Mutating a minibinder against ParB

The target is the chromosome (plasmid) partitioning protein ParB from Christensenella.

Target sequence: MPINDFYPFKNHPFKIRDDPEMLELVESVKRTGRIIQPVIARPREGKTGVETIAGHRRLQAAIMAGLETAPAIVTSMDDDTAIIILVDTNLGQRTHLLFSEKAFAYRMKLEAMRHQGQRTDLTSGQNVSKLKSTSQIGEATGDSYKQVERYIRLTYLIEPLLDKVDYKELLFTPAVDISYLKNEEQIWVGCALEKYGGLTTKQSSLIKQMSKEGKLTESAIEAIMRTEQPLDMKVTLRGQTLQKYFPKDYTPKQMQEVIRLNRQWVRDGHRLQYINQEEYL

Starting binder sequence: MSDDTFELSGGFIFDLPANPKDKKSGEMVRVAMFATDDPEDPDKYIMTAEVESEDLEELFTLEYKVSKDEDPGDVVIAMLDEVMKKLN

Folding the sequences together gives this model.
Amino acid sequence: MPINDFYPFKNHPFKIRDDPEMLELVESVKRTGRIIQPVIARPREGKTGVETIAGHRRLQAAIMAGLETAPAIVTSMDDDTAIIILVDTNLGQRTHLLFSEKAFAYRMKLEAMRHQGQRTDLTSGQNVSKLKSTSQIGEATGDSYKQVERYIRLTYLIEPLLDKVDYKELLFTPAVDISYLKNEEQIWVGCALEKYGGLTTKQSSLIKQMSKEGKLTESAIEAIMRTEQPLDMKVTLRGQTLQKYFPKDYTPKQMQEVIRLNRQWVRDGHRLQYINQEEYL
Amino acid sequence: MSDDTFELSGGFIFDLPANPKDKKSGEMVRVAMFATDDPEDPDKYIMTAEVESEDLEELFTLEYKVSKDEDPGDVVIAMLDEVMKKLN
């Protein structure tokens, strides 16, 4: 099938990135001059070409390798089935996903499965359909029902806060608590995060409770977040002592890459420093 | 590596393998650590570790009340050891 006949799926939540797996795929395609596994697509209603459902990475690699055609399996399927296939193939094949990508993917899959279950319920009114859709959401990743619900809560965050979760400036558990707040209240939390740099689970739990009781104000958020400001304390850790938490082939530089300061504390002049003390050995 | 050191100030985040012996698992945990004043004792502080696994299967918090005379590096290591014990 001509490469130009493939169209992207609408609202595709996954980004195609130049990770090592993508680069290997492009080189394999360049060497062989072909894609072995076909792209899965469906006909476009009333239009030419096909809508890509699975194989977006393979298709992009074929484009980057300069191929003019790609093998395709074209199958008619409804929107709900297409969404489930798209989500499952991307969740099952990717090694690294942003929290926002996973959150929206789970939400899309849940909505598609509930829509299918509604059609089934209209015929027989079965609780089995509801239980099956709930238990199946996390199958591609092994996530529990509870974890899937927590990811979906992230989709109710305003975009600035969701970005902070993706960049690890807002921890996941506090973010789930904040997702229950009204949008105006979330804006207040965002402003306070820029000012105080972090949000603990104790703080987010209290903020959520006050919002639920109708008592939350901007000044209350400020007071809560000011109370547990991190101390400016210096901590020295030995690389030998840290090594036990990492595979033996990790270097000190690789260990440093996974130790980060909170972004606001970097702005306030706090630093992470690697020091090689040559006086040993 | 013989004696490299890391100096940290303020709050910090470790992204650690959940099981360092099993390279194939690839599961990561995030341990966010920070110290705050102990409102009940001016000679102590509270070191908090908030733990989140990459797949969010492990979610918990540790709090240690620590004398300001203790080496905070020893406290961080003790907390990381407890984290790894709870994960395994």
């Amino acid at each position: 099938m001509p490469i130009n006949d493939f169209y992207p799926f609408k609202n595709h939540p996954f980004k195609i990135r130049d990770d090592p797996e993508m680069l290997e795929l492009v080189e394999s395609v360049k060497r062989t001059g072909r894609i072995i596994q076909p792209v899965i697509a469906r006909p476009r209603e009333g239009k030419t070409g096909v809508e890509t459902i699975a194989g977006h990475r393979r298709l992009q690699a074929a484009i980057m390798a300069g191929l003019e055609t790609a093998p395709a399996i074209v199958t008619s399927m409804d929107d709900d089935t297409a969404i489930i296939i798209l989500v499952d193939t991307n969740l099952g094949q990717r090694t690294h996903l942003l929290f926002s990508e996973k959150a929206f993917a789970y939400r899309m899959k849940l909505e598609a499965m509930r829509h299918q279950g509604q059609r089934t319920d209209l015929t027989s009114g079965q609780n089995v359909s509801k239980l099956k859709s709930t238990s199946q959401i996390g199958e591609a990743t092994g996530d529990s029902y509870k974890q899937v619900e927590r990811y979906i809560r992230l989709t109710y965050l305003i975009e600035p806060l969701l970005d902070k979760v993706d960049y690890k400036e807002l921890l996941f558990t506090p973010a789930v608590d904040i997702s229950y707040l009204k949008n105006e209240e979330q804006i207040w939390v965002g402003c306070a995060l820029e000012k105080y740099g972090g949000l603990t689970t104790k703080q987010s739990s209290l903020i959520k409770q006050m919002s639920k009781e109708g008592k939350l104000t901007e000044s209350a958020i400020e007071a809560i977040m000011r109370t547990e400001q991190p101390l400016d304390m210096k901590v020295t850790l030995r690389g030998q002592t840290l090594q036990k938490y990492f595979p033996k082939d990790y270097t000190p530089k690789q260990m440093q890459e996974v130790i980060r300061l909170n972004r606001q504390w970097v702005r306030d002049g706090h630093r992470l420093q690697y020091i090689n003390q040559e006086e040993y050995l | 590596m013989s004696d490299d050191t890391f100096e940290l100030s303020g709050g910090f985040i470790f992204d650690l393998p959940a099981n360092p012996k099993d390279k194939k698992s690839g599961e990561m945990v995030r341990v966010a650590m920070f110290a705050t004043d102990d409102p009940e004792d001016p000679d102590k502080y509270i070191m908090t570790a908030e733990v989140e696994s990459e797949d969010l299967e492990e979610l918990f918090t540790l709090e240690y009340k620590v004398s300001k005379d203790e080496d905070p590096g020893d406290v961080v290591i003790a907390m990381l050891d407890e984290v790894m014990k709870k994960l395994n």

All structures and mutation effects described here come from computer predictions, not from measurements.

1. What does F6L/I13F/L56G do to the starting design? Result: the variant underperforms in silico. In the starting binder, F6 lies on the first strand against target L242, P252 and Y274, I13 pairs its backbone with target R260, and loop residue L56 touches target Q147 and F172. Leucine may fill the space around position 6 less well, but the variant has no reliable placement on the target, so the cause stays open. The starting design remains the baseline.

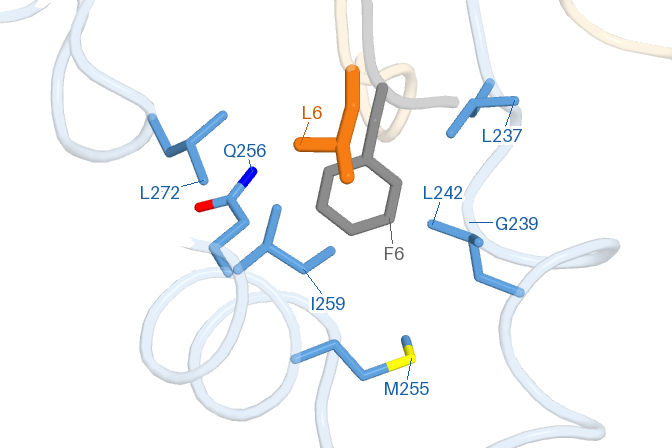
F6L beside target L237, L242 and I259, with the old side chain in gray, the new one in orange and target residues in blue. Only one of the repeated predictions is pictured each time, with dashes for its possible hydrogen bonds; the text follows the consensus of the predictions, so the two can differ.

2. How does D4N/F34R/D55N/L56G fare? Result: it comes out ahead in the prediction and becomes the baseline. On the binder's first strand, N4 adds a hydrogen bond to the backbone of target Q277. On the third, R34 forms a salt bridge with target E228, which phenylalanine cannot do. In the binder's loop, N55 gains hydrogen bonds to target K102, D143 and Y151, while G56 trades leucine's packing for a backbone bond to target R150. A neutral amide plausibly suits the acidic D143 better than aspartate does, though no single mutation can take the credit.

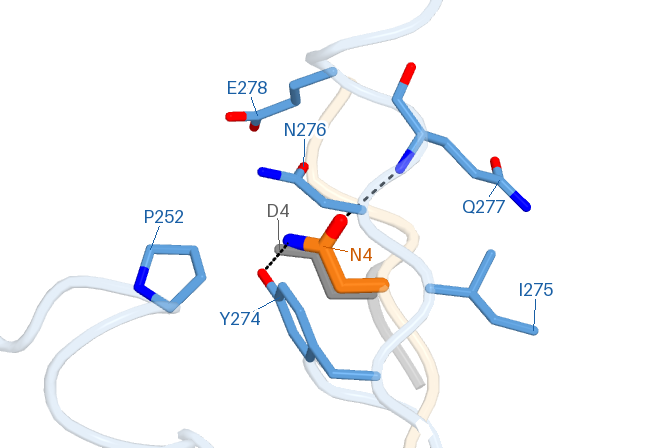
D4N near target Y274, N276 and Q277.

3. What happens with E7Q/D15N/G56A? Result: the baseline outperforms this variant in silico. Two binder strand residues lose their charge and their salt bridges, E7 with target K234 and D15 with target R260, along with their backbone pairing. A56 gains contact with target F99 and F172, but its neighbor N55 loses bonds to target K102 and D143. Either the strand changes or the disturbed loop could be responsible.

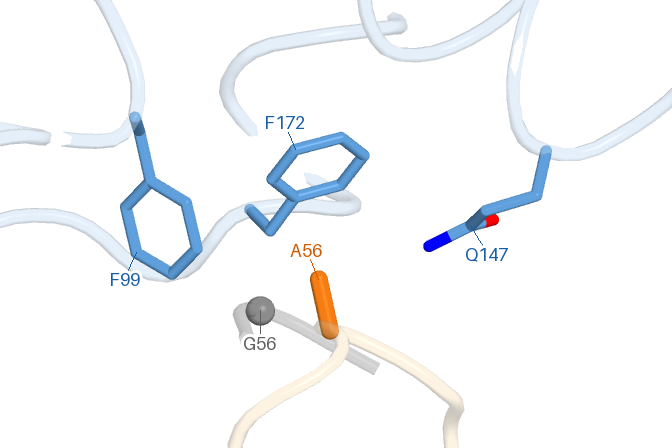
G56A with target F99, Q147 and F172.

4. What about D15I alone? Result: it comes out behind in the prediction and is dropped. Isoleucine keeps the second strand's backbone bond to target V258 and rests against target K168, V258 and R260, but the salt bridge to R260 goes. A branched, oily side chain may sit poorly between two positive charges, although the contacts do not settle the reason.

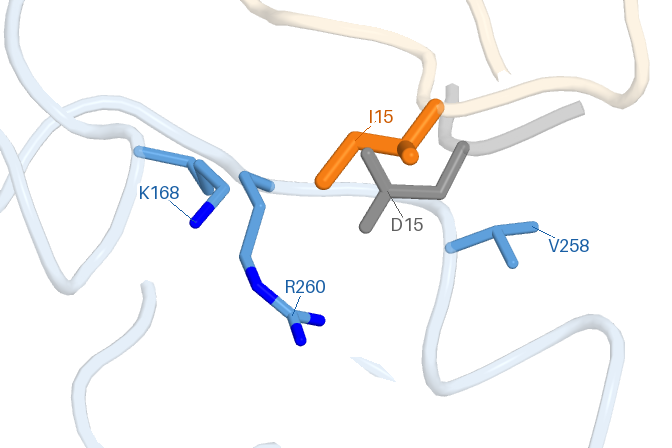
D15I among target K168, V258 and R260.

5. And D15P, at the same position? Result: proline outperforms the baseline in silico and is carried forward. It gives up both the salt bridge to target R260 and the backbone bond to target V258, and settles against target V258 and I259. Nearby, binder F14 gains contact with target L242, and binder P17 with target Y245. The salt bridge is evidently dispensable. Since isoleucine does not help, the benefit probably comes from proline's compact ring or restricted backbone rather than hydrophobicity alone.

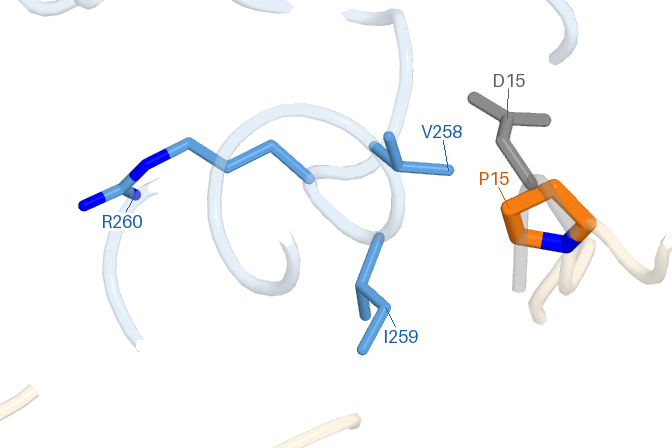
D15P alongside target V258, I259 and R260.

6. Where does R30L/R34G/I77L land? Result: far behind the baseline in the prediction. On the binder's third strand, L30 still touches target K168 but no longer F99. Binder R34, which in this baseline bonds to the backbone of target Y196 and G197, gives way to a glycine with no lasting contact. In the binder's helix, L77 stays against target L237 and T241 but loses a backbone bond to target Y245. Glycine may also loosen the strand, but these effects cannot be separated.

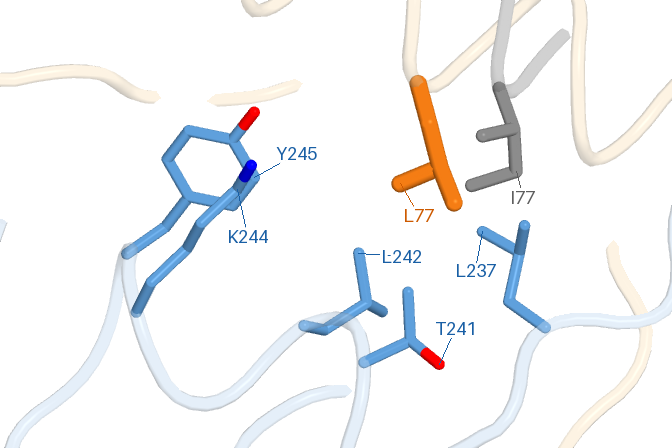
I77L facing target L237, T241 and Y245.

7. What is the effect of N55D/I77L/M84D? Result: the variant underperforms in silico by a wide margin. Binder D55 gains salt bridges to target R94 and K102, yet puts a negative charge beside target D143, formerly a hydrogen-bond partner. In the helix, L77 loses target L237 and Y245, while D84 brings a charge to the target Y245 ring where methionine lay. I77L appears in both this large setback and the previous one, which makes it a suspect, but it is not tested alone.

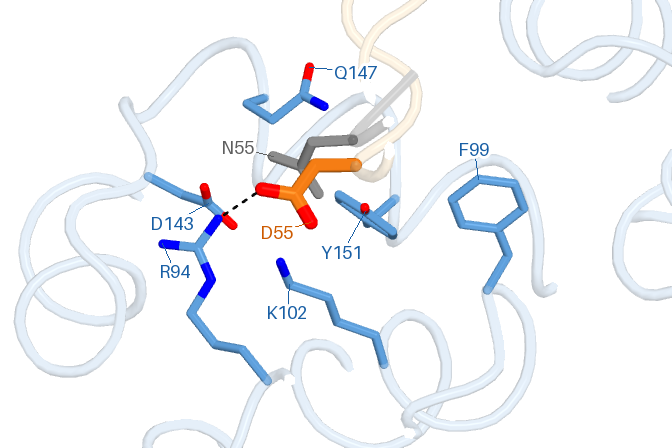
N55D surrounded by target R94, K102, D143 and Y151.

8. How does R34Q/E50L/K68L compare? Result: the prediction puts it far behind. In the baseline, binder R34 and fourth-strand E50 both meet target T200, and E50 hydrogen-bonds to target T201. Binder loop residue K68 only grazes target Q229. Leucine cannot make glutamate's side-chain hydrogen bonds, a possible cost, but the modelled complex is too uncertain to show new contacts.

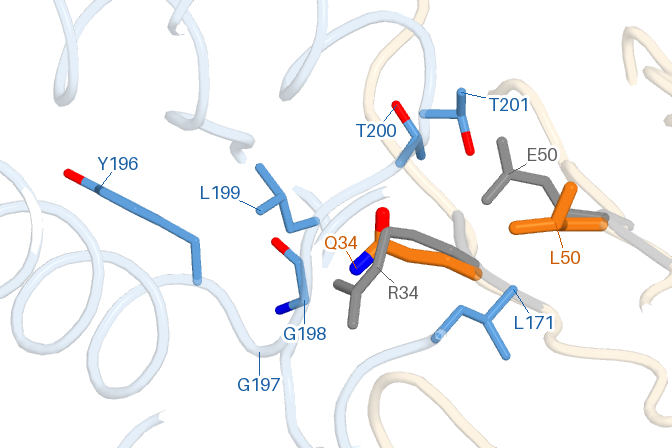
R34Q and E50L, with the variant laid onto the earlier design's pose, near target Y196, G197, T200 and T201.

9. What comes of F6Y/L16R/M28R/N55R? Result: it underperforms heavily in silico. Baseline F6 sits among target L242, M255 and I259, L16 leans on target Y245, and M28 scarcely reaches target V258. The mutations add a hydroxyl or a charge at these largely nonpolar sites, and replace binder N55 with a long, positive side chain near target K102. Any of that could hurt, and no dependable binding arrangement emerges to tell which.

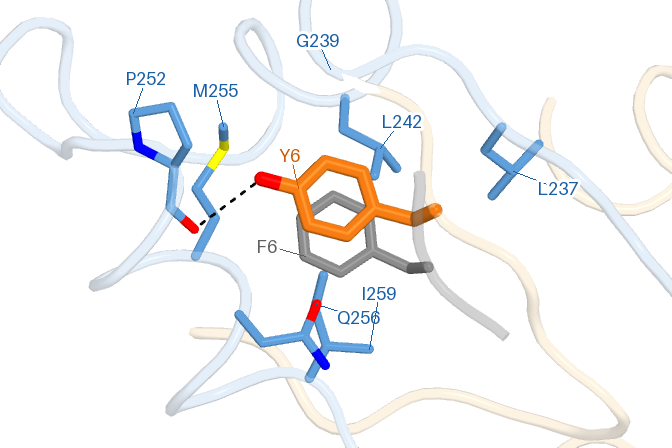
F6Y next to target L242, M255, Q256 and I259.

10. What does R30D/D37K/M84Q change? Result: this variant comes out ahead in the prediction and is the new baseline. On the binder's third strand, D30 forms a salt bridge with target K168, where arginine had put like charges together. K37 removes a similar mismatch with target E228 and pairs its backbone with target Q229. Binder Q84 keeps the helix's contact with target Y245. The binder also shifts, so that S2 and N4 take over the backbone bonds to target G239 and L237 from N4 and F6. Better charge matching is a reasonable explanation, though it is entangled with this movement.

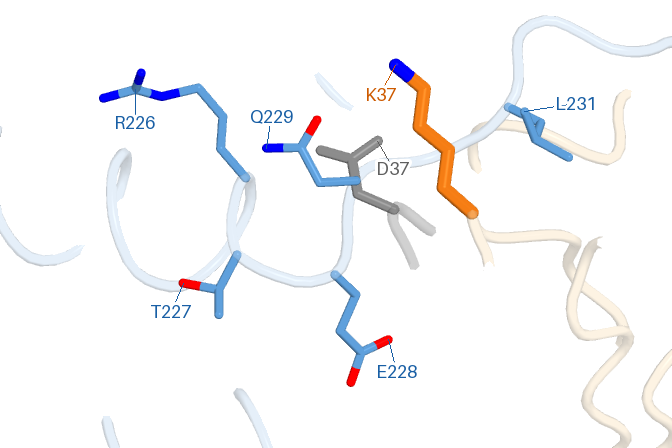
D37K by target T227, E228 and Q229.

11. How does the single mutation K23W do? Result: it underperforms the baseline in silico. Like lysine, tryptophan in this binder loop touches target F246 and P247. It also reaches target Y250, and its hydrogen bond moves from the backbone of target K244 to that of Y245. Next door, however, binder K24 loses its contact with target P247 and its salt bridge to target D249. The bulky ring may cost its neighbor more than it gains.

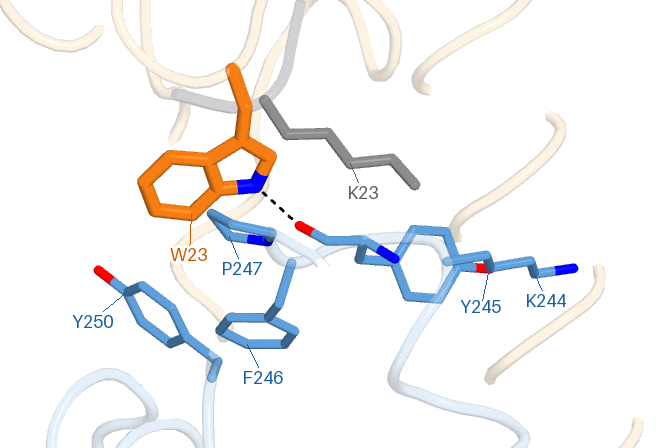
K23W against target Y245, F246, P247 and Y250.

12. What if N4D/R34F/K37D restores three starting residues? Result: the variant comes out behind in the prediction, so the baseline stands. Binder F34 touches target T200 as arginine does, but D37 loses the pairing with target Q229. The binder shifts, and its first strand returns to the earlier alignment, with D4 opposite target G239 and F6 opposite target L237. This suggests the newer alignment is preferred, without showing which mutation controls it.

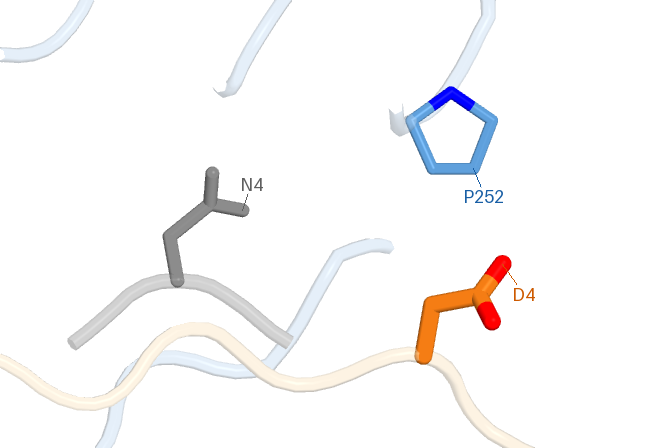
N4D near target P252, with the old binder laid onto the new pose.

13. How does M1R/N4H/A35G/E52R turn out? Result: in silico, the baseline outperforms it by a long way. Binder M1 only brushes target P252, but N4 and A35 pair their backbones with target L237 and L231, and fourth-strand E52 hydrogen-bonds to target F172 and T173. Reversing that charge or making a paired strand more flexible could be disruptive. The variant cannot be placed with confidence, so these remain guesses.

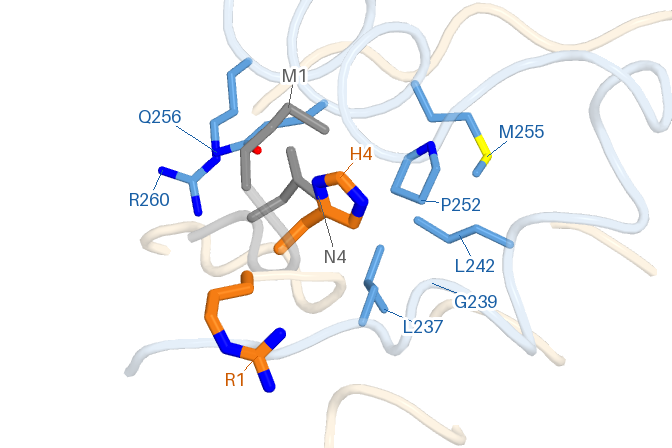
N4H and M1R with target L237, G239, L242 and P252.

14. What follows from L8E/F12S/P15V/K37T? Result: it comes out behind in the prediction and is not kept. Binder loop residue E8 retains the backbone bond to target M233 but loses leucine's packing against target M233 and V235. On the second strand, S12 gives up a faint contact with target V235, and V15 touches target N262 instead of V258. Binder T37 still pairs with target Q229, while binder F14 loses target L242. Thinner hydrophobic packing is a plausible shared cause.

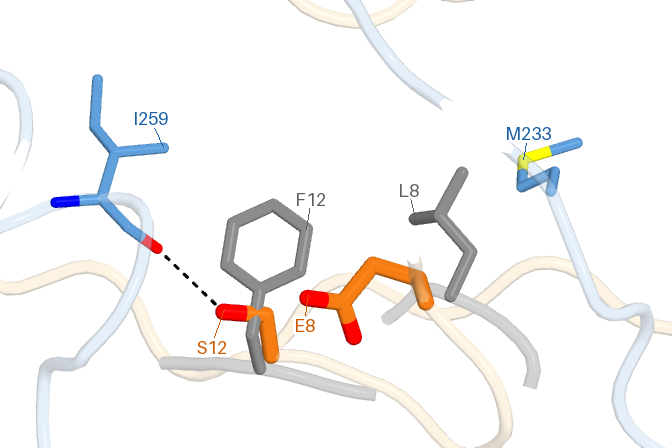
L8E and F12S near target M233 and I259, with the old binder laid onto the new pose.

The best design is variant 10, which carries D4N/D15P/R30D/F34R/D37K/D55N/L56G/M84Q. It far outperforms the starting design in silico, and its interface is predicted with confidence.

Final binder sequence: MSDNTFELSGGFIFPLPANPKDKKSGEMVDVAMRATKDPEDPDKYIMTAEVESENGEELFTLEYKVSKDEDPGDVVIAMLDEVQKKLN

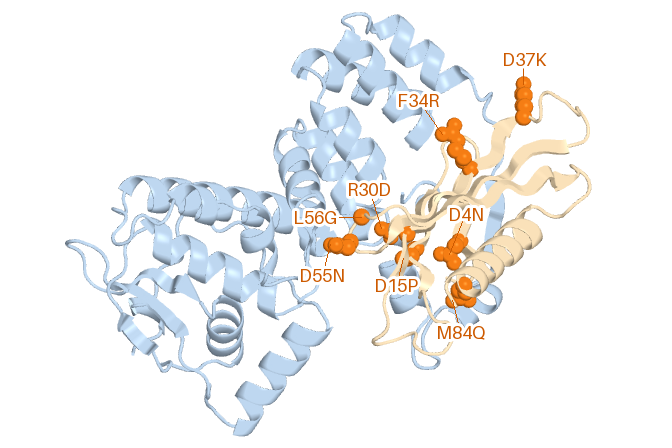
The whole final complex, with the target in pale blue, the binder in pale orange and side chains that differ from the start as orange spheres.

So what does ParB want from a binder? The predictions favor backbone pairing along target Q229 to G239, supplied by binder S2, N4, F6, L8, A35 and K37. Around it they favor nonpolar side chains: binder F6, L8 and F14 cover target M233, V235, L237, L242 and I259, while binder L16, P17, I77 and L80 gather on target Y245. Proline at binder position 15, against target V258, is the only gain traced to a single mutation.

At the polar sites, the favored design matches charges, with binder E7, K24, D30 and D81 opposite target K234, D249, K168 and K244, respectively. It has a neutral N55 beside target D143, followed by a small G56, and keeps glutamates at 50 and 52 to hydrogen-bond around target T201 and T173.

The predictions disfavor isoleucine at binder position 15 and tryptophan at 23. Less certainly, because the mutations come in groups, they also disfavor polar replacements in the hydrophobic patch, glycine in the third strand, leucine at 77 and a charge at 55.